The target is the B5 domain of the phenylalanine--tRNA ligase beta subunit from Archaeoglobus fulgidus.

Target sequence: LDVRFMEVDVDEVNSLLGLSLSAEEIKESLEKMRFSCEIEGEKLKVGIPPYRADIMHEWDVIEDVAIGYGYENITP

Starting antibody Fv, each chain numbered sequentially: VH: QVQLQQSGPRLVRPSQTLSLTCAISGDSVNRDFLAQNWIRQSPSRGLEWLGYTYYRSSWYNDYAVSVKSRITVNPDTSRNQFTLQLNSVTPEDTALYYCARGFRRLPPHYWGQGTLVTVSS VL: QSALTQPASVSGSPGQSITISCTGTSSDIGGYDYVSWYQQHPDKAPKVLLYYVDRRPSGVSSRFSGSKSGNTASLTISGLQAEDQADYHCSSYTSDSRHVFGGGTKLTVL

Backbone model:
Amino acid sequence: LDVRFMEVDVDEVNSLLGLSLSAEEIKESLEKMRFSCEIEGEKLKVGIPPYRADIMHEWDVIEDVAIGYGYENITP
Amino acid sequence: QVQLQQSGPRLVRPSQTLSLTCAISGDSVNRDFLAQNWIRQSPSRGLEWLGYTYYRSSWYNDYAVSVKSRITVNPDTSRNQFTLQLNSVTPEDTALYYCARGFRRLPPHYWGQGTLVTVSS
Amino acid sequence: QSALTQPASVSGSPGQSITISCTGTSSDIGGYDYVSWYQQHPDKAPKVLLYYVDRRPSGVSSRFSGSKSGNTASLTISGLQAEDQADYHCSSYTSDSRHVFGGGTKLTVL
């Protein structure tokens, strides 16, 4: 199976999650979810594990940033 | 702090529609990535996820196969609440109903107080 | 019938460890890591113990740990205490964007 890549915008992550994460914090969160991730300015190039057929666009990746960042850290 | 407060009837007759309401305080019902769920619990069937609604540019739903033909979960942004409508109820729908809220793919973090609904004549 | 299979009951003595299993399919537990465990005391709503297989929310004791292998997830409670006596439920996200629960396990601390 081929590895897919998606571009994820740091500002979009923070806007949608209501947070102020750095690119490094987003990268760390995604790596906890078994994504590969490389920082390119204010964007991240995210490698999607081949078994994750449920990841279809940026919004799905951002949801996993929230999971990797931590359930307790994202609840109001 | 986010809180969920349930309301609705505790007795419903067979073949009628069960309607329950969940009011949210401390956050908006249409906050991105958060799903508003209904879950029920009975001694014979345990916990049973019924469905949710979530907002992303528009409202979307997913429903459990077992109730898909009878269920509707609706948001009401003006009242900051969401509702369960379950049509054509039978005594097998007797259960403790919870509203709950969390990320779509994660277990709900916030739970209402529960409403015991009895379906009988 | 519950979509995920749990034992109906387990028991243990204070200080011991116990494990509760939760078996599903490749469409849920086997295909994704969105596996969760809830603790439920009488007359209370369920409380999340673990999510994403083995992650603990803040405030949950490190005595609770999780794992999975194939289609089976496991909750392990070490150093059992009287307050651990409760019902335990597993849940999983599915390939068709739904959530399923196990039938629940009653833990008795003897």

All structures and binding outcomes here are computed, with no measurements to back them.

## Variant 1

Heavy Leu34Ile and Phe103Leu leave predicted binding about unchanged, so the starting design stays. Leu103 keeps the ring's contacts with target Ala66 and Ile74 and adds Ile67 and Tyr71, while heavy Ile34 only grazes target Ile74. This hydrophobic patch apparently does not require an aromatic partner.

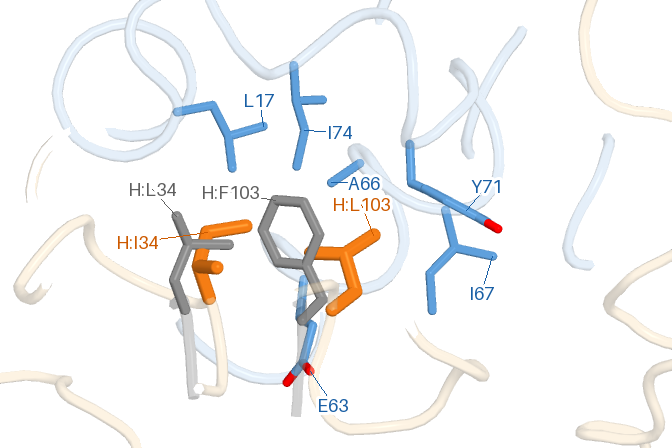
Heavy Phe103Leu and Leu34Ile by target Ala66, Tyr71 and Ile74, with old side chains gray, new ones orange and target residues blue. Each close-up shows one of several predicted models, with close polar atoms joined by dashes; the description keeps to bonds found in a majority of the models.

## Variant 2

Heavy Asp32Trp with light Arg55Phe gives a large predicted gain and becomes the best design so far. Where aspartate brushes target Leu16, tryptophan rests against Leu16 and Trp59. Phenylalanine gives up arginine's hydrogen bond to the target Gly68 backbone, but removes a positive charge near Lys32 and packs against Lys32, Met33 and Ile67. Either swap of charge for hydrophobic surface could explain the gain.

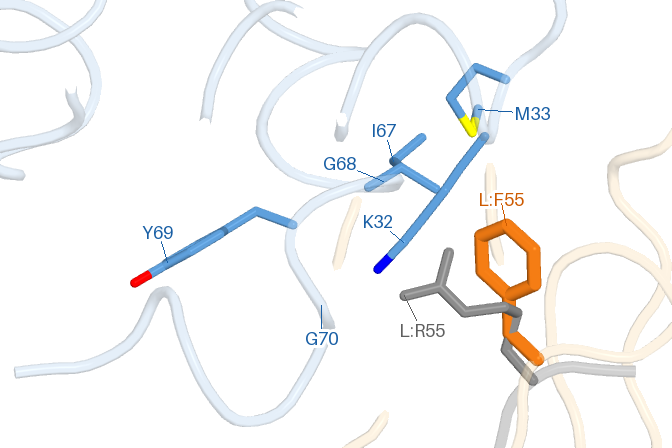
Light Arg55Phe beside target Lys32, Met33 and Ile67.

## Variant 3

Heavy Trp32Val and light Tyr52Val are predicted to be harmless but are not kept. Heavy Val32 merely skims target Leu16 and Leu17, and light Val52 holds target Met33 but loses Ile67. Neither ring seems indispensable.

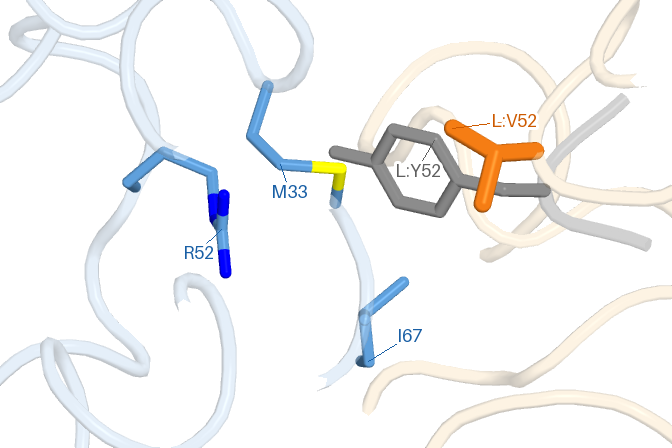
Light Tyr52Val near target Met33 and Ile67.

## Variant 4

With light Tyr51Val and Phe55Lys, the variant ranks lower than the best design so far. Framework Val51 still meets target Tyr71 but lacks the hydroxyl to bond to its backbone. Lys55 loses target Met33 and Ile67 and brings a like charge near Arg34. Both changes plausibly contribute.

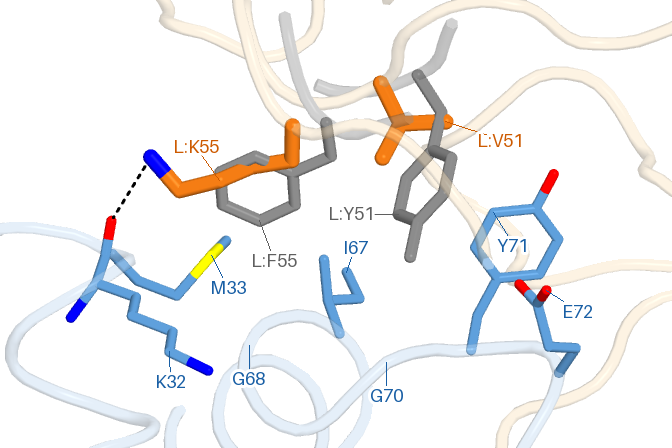
Light Phe55Lys and Tyr51Val with target Lys32, Met33 and Tyr71.

## Variant 5

Heavy Trp32Gly and Phe33Val reduce predicted binding. In CDR-H1, Phe33 lies against target Leu16, Leu17, Trp59, Ile62 and Glu63, whereas valine reaches only Leu16. Glycine surrenders most of tryptophan's packing, so the pair probably leaves this largely hydrophobic surface poorly covered.

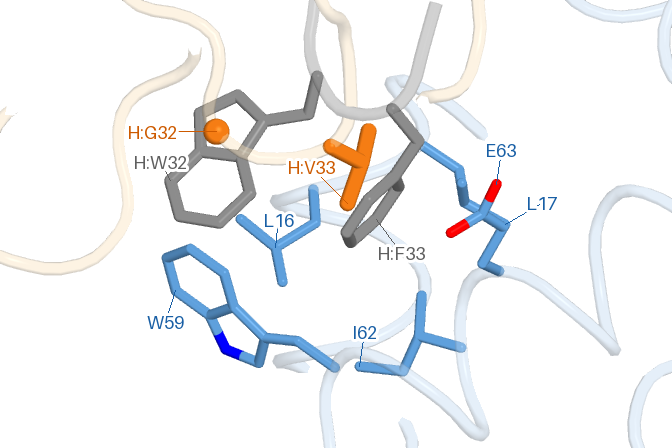
Heavy Phe33Val and Trp32Gly by target Leu16, Trp59 and Ile62.

## Variant 6

Heavy Arg56Phe with light Asp33Ala is predicted to be harmful. Phenylalanine preserves packing against target Trp59 but cannot replace arginine's salt bridges to Asp60 and Glu63. Alanine forfeits a bridge to target Arg34, making lost charge pairing a likely cause.

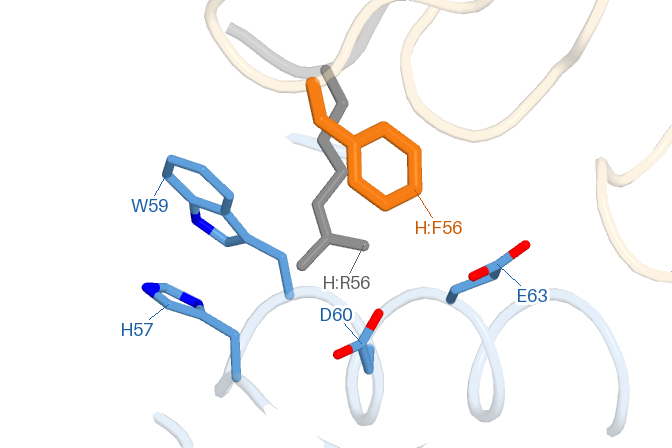
Heavy Arg56Phe beside target Trp59, Asp60 and Glu63.

## Variant 7

Heavy Arg105Trp and light Tyr52Asn bring a large predicted loss. Tryptophan trades CDR-H3 salt bridges with target Asp54 and Glu63 for packing against Glu63 and Ile67, and asparagine hardly reaches tyrosine's partners, target Met33 and Ile67. Since valine is tolerated at light 52 in variant 3, suspicion falls on losing the arginine, though that mutation is not isolated.

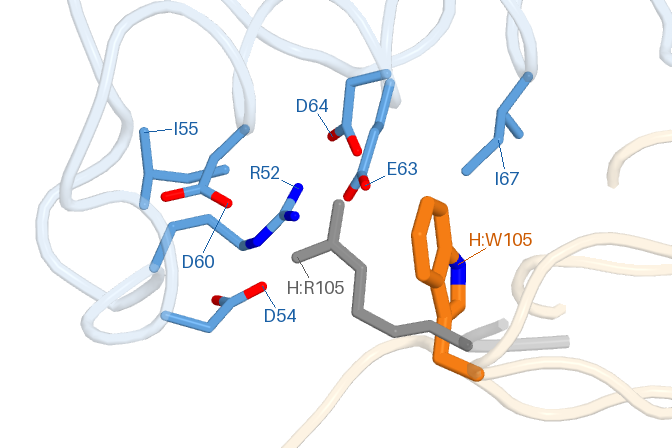
Heavy Arg105Trp among target Asp54, Glu63 and Ile67.

## Variant 8

After heavy Tyr110Arg and light Phe55Ile, predicted binding is essentially unchanged, and neither is kept. Arginine loses tyrosine's hydrogen bond and packing with target Thr75, while isoleucine only brushes target Lys32 and Met33. The contacts do not explain why these losses are tolerated.

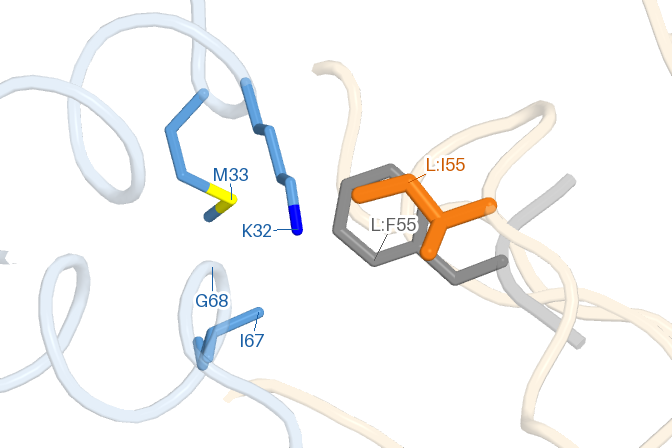
Light Phe55Ile near target Lys32 and Met33.

## Variant 9

Heavy Phe103Leu with Pro107Ser ranks higher, and both mutations carry forward. Leucine meets the same target residues as phenylalanine (Ala66, Ile67, Tyr71 and Ile74), and serine drops proline's faint contact with Tyr71. Contacts offer no explanation. Because Phe103Leu brings no gain in variant 1, removing proline may let CDR-H3 settle better, alone or together with the leucine.

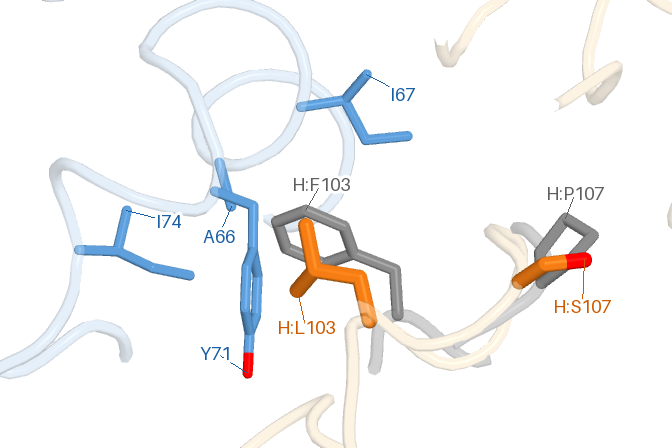
Heavy Phe103Leu and Pro107Ser by target Ala66, Tyr71 and Ile74.

## Variant 10

Heavy Phe33Arg and Leu34Phe produce a predicted loss. Arg33 abandons most of the ring's packing for salt bridges to target Asp60 and Glu63, while heavy Arg56 loses those same bridges. Hydrophobic contact thus seems to be spent merely on switching partners, and heavy Phe34's closer contact with target Ile74 does not compensate.

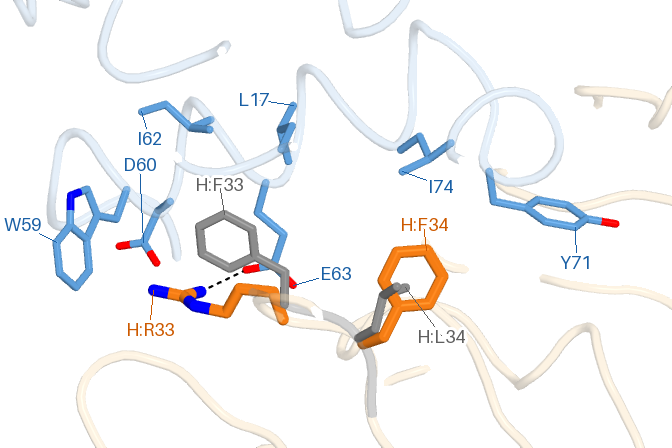
Heavy Phe33Arg and Leu34Phe with target Asp60, Glu63 and Ile74.

## Variant 11

Heavy Arg104Glu with light Ser58Phe ranks about level and is set aside. Glutamate loses salt bridges to target Asp60 and Glu63 and puts a like charge beside Glu63. Light 58 loses its backbone hydrogen bond to target Glu72. These contacts would suggest harm, so the tolerance is unexplained.

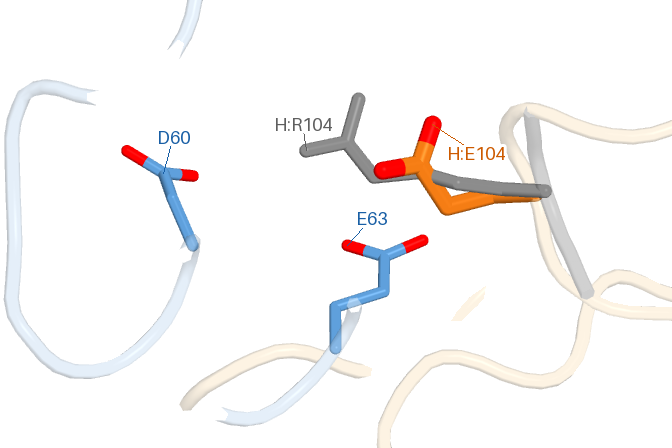
Heavy Arg104Glu beside target Asp60 and Glu63.

## Variant 12

With heavy Phe33Lys and Arg104Tyr, predicted binding is reduced. Like arginine before it, Lys33 exchanges hydrophobic packing for bridges to target Asp60 and Glu63, and heavy Arg56 again loses its own. Tyr104 cannot form them either. The repeated pattern suggests that heavy 33 suits a ring better than a charge.

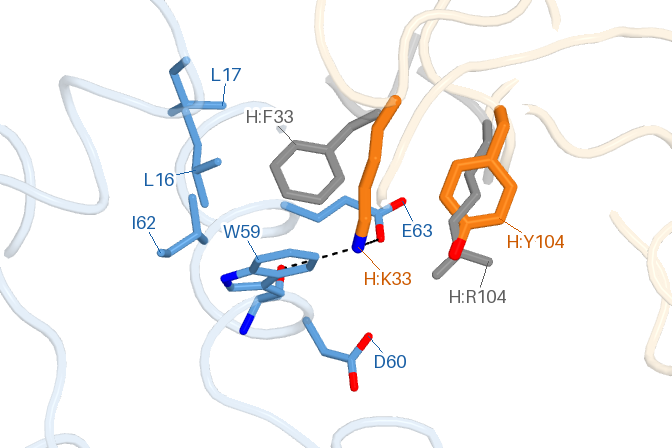
Heavy Phe33Lys and Arg104Tyr near target Trp59, Asp60 and Glu63.

## Variant 13

Light Asp33Gly and Phe55Trp together rank lower. Tryptophan keeps phenylalanine's contacts and adds target Gly68, but glycine loses the bridge to target Arg34. The echo of variant 6 points toward losing the aspartate, although the larger ring may also fit less well.

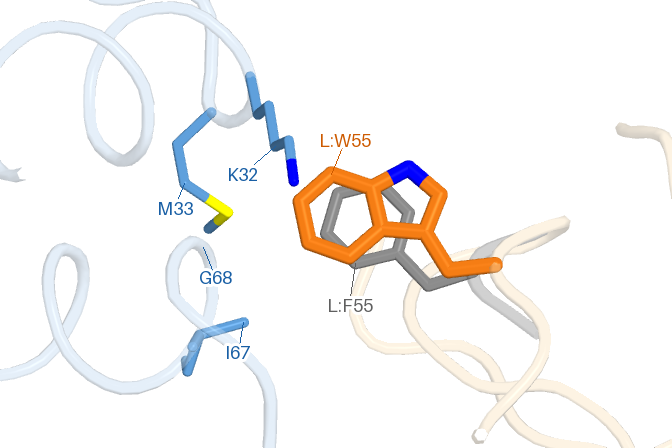
Light Phe55Trp by target Lys32, Met33 and Gly68.

## Variant 14

Heavy Arg31Ser with light Tyr52Ile is predicted to be very harmful. Serine loses arginine's hydrogen bonds to the target backbone at Leu17 and Ile74, presumably for lack of reach. Isoleucine retains packing against target Met33 and Ile67 but loses a hydrogen bond to Arg52. Variant 3 makes heavy 31 the likelier cause, without proving it.

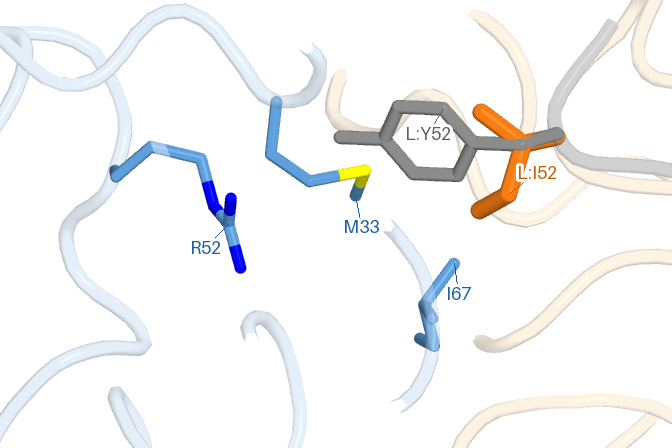
Light Tyr52Ile with target Met33, Arg52 and Ile67.

## Variant 15

Heavy Trp32Pro and light Tyr32His lower predicted binding. Proline loses target Trp59 and scarcely meets Leu16, while histidine loses tyrosine's packing against target Asp54. As valine is tolerated at heavy 32, proline's backbone constraints or the light mutation may matter more than lost bulk.

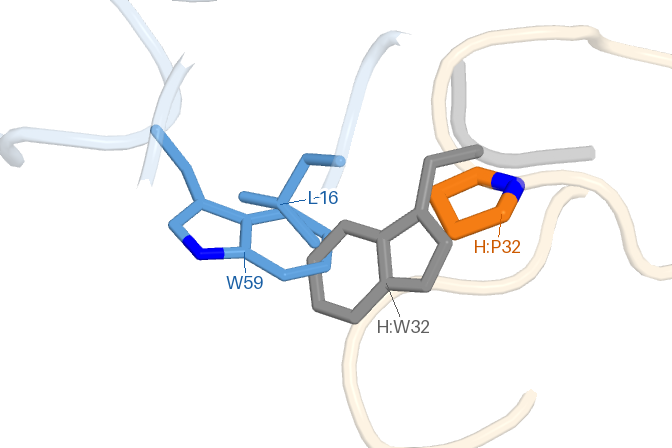
Heavy Trp32Pro beside target Leu16 and Trp59.

## Variant 16

Heavy Tyr110Leu and light Gly31Met improve predicted binding, giving a new best design so far. Leucine loses contact with target Thr75, and methionine adds only a glancing touch on target Tyr51. The benefit may be indirect: heavy Val2 now meets target Pro76, light Tyr32 bonds to the target Asp54 backbone, and heavy Arg31 shifts a hydrogen bond from target Ile74 to Thr75.

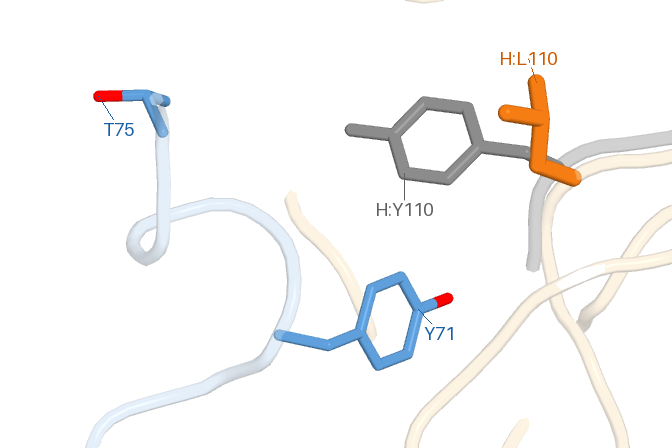
Heavy Tyr110Leu near target Tyr71 and Thr75.

## Variant 17

Light Asp33Trp with Tyr51Met ranks far lower. Tryptophan packs against target Tyr51, which aspartate only grazes, and methionine keeps contact with target Tyr71. These local changes explain little, but heavy Phe33 loses target Leu16 and Trp59, and heavy Arg31 its bond to target Thr75, suggesting a shift across the interface.

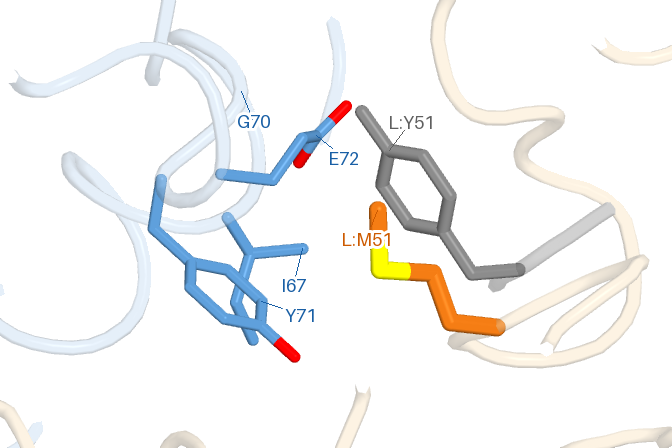
Light Tyr51Met by target Tyr71 and Glu72.

## What the predictions favor

The best design overall is variant 16, which ranks far above the start. It carries heavy Asp32Trp, Phe103Leu, Pro107Ser and Tyr110Leu, with light Gly31Met and Arg55Phe.

Final sequence: VH: QVQLQQSGPRLVRPSQTLSLTCAISGDSVNRWFLAQNWIRQSPSRGLEWLGYTYYRSSWYNDYAVSVKSRITVNPDTSRNQFTLQLNSVTPEDTALYYCARGLRRLSPHLWGQGTLVTVSS VL: QSALTQPASVSGSPGQSITISCTGTSSDIGMYDYVSWYQQHPDKAPKVLLYYVDFRPSGVSSRFSGSKSGNTASLTISGLQAEDQADYHCSSYTSDSRHVFGGGTKLTVL

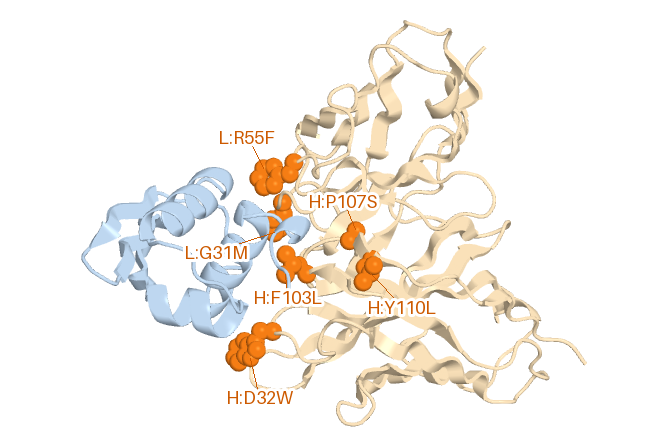
The final complex, with the target pale blue, the binder pale orange and mutated side chains as orange spheres.

Since mutations come in pairs, preferences at single positions remain inferences. The predictions favor hydrophobic cover for target Leu16, Leu17 and Trp59, with phenylalanine at heavy 33 and a nonpolar neighbor such as tryptophan at 32. Leucine suffices at heavy 103 against target Ala66 and Ile67. Light 55 suits phenylalanine or isoleucine near target Lys32 and Met33, and light 51 favors tyrosine against target Tyr71.

The favored polar contacts come from heavy Arg56 and Arg105 facing the target's acidic Asp54, Asp60 and Glu63, and from heavy Arg31 reaching the target backbone. Light Asp33 is also best retained, whereas heavy 104 and 110 appear more permissive. The predictions discourage a small or positively charged residue at heavy 33, glycine or proline at heavy 32, positive charge at light 55, and aromatic replacements for heavy Arg56 or Arg105.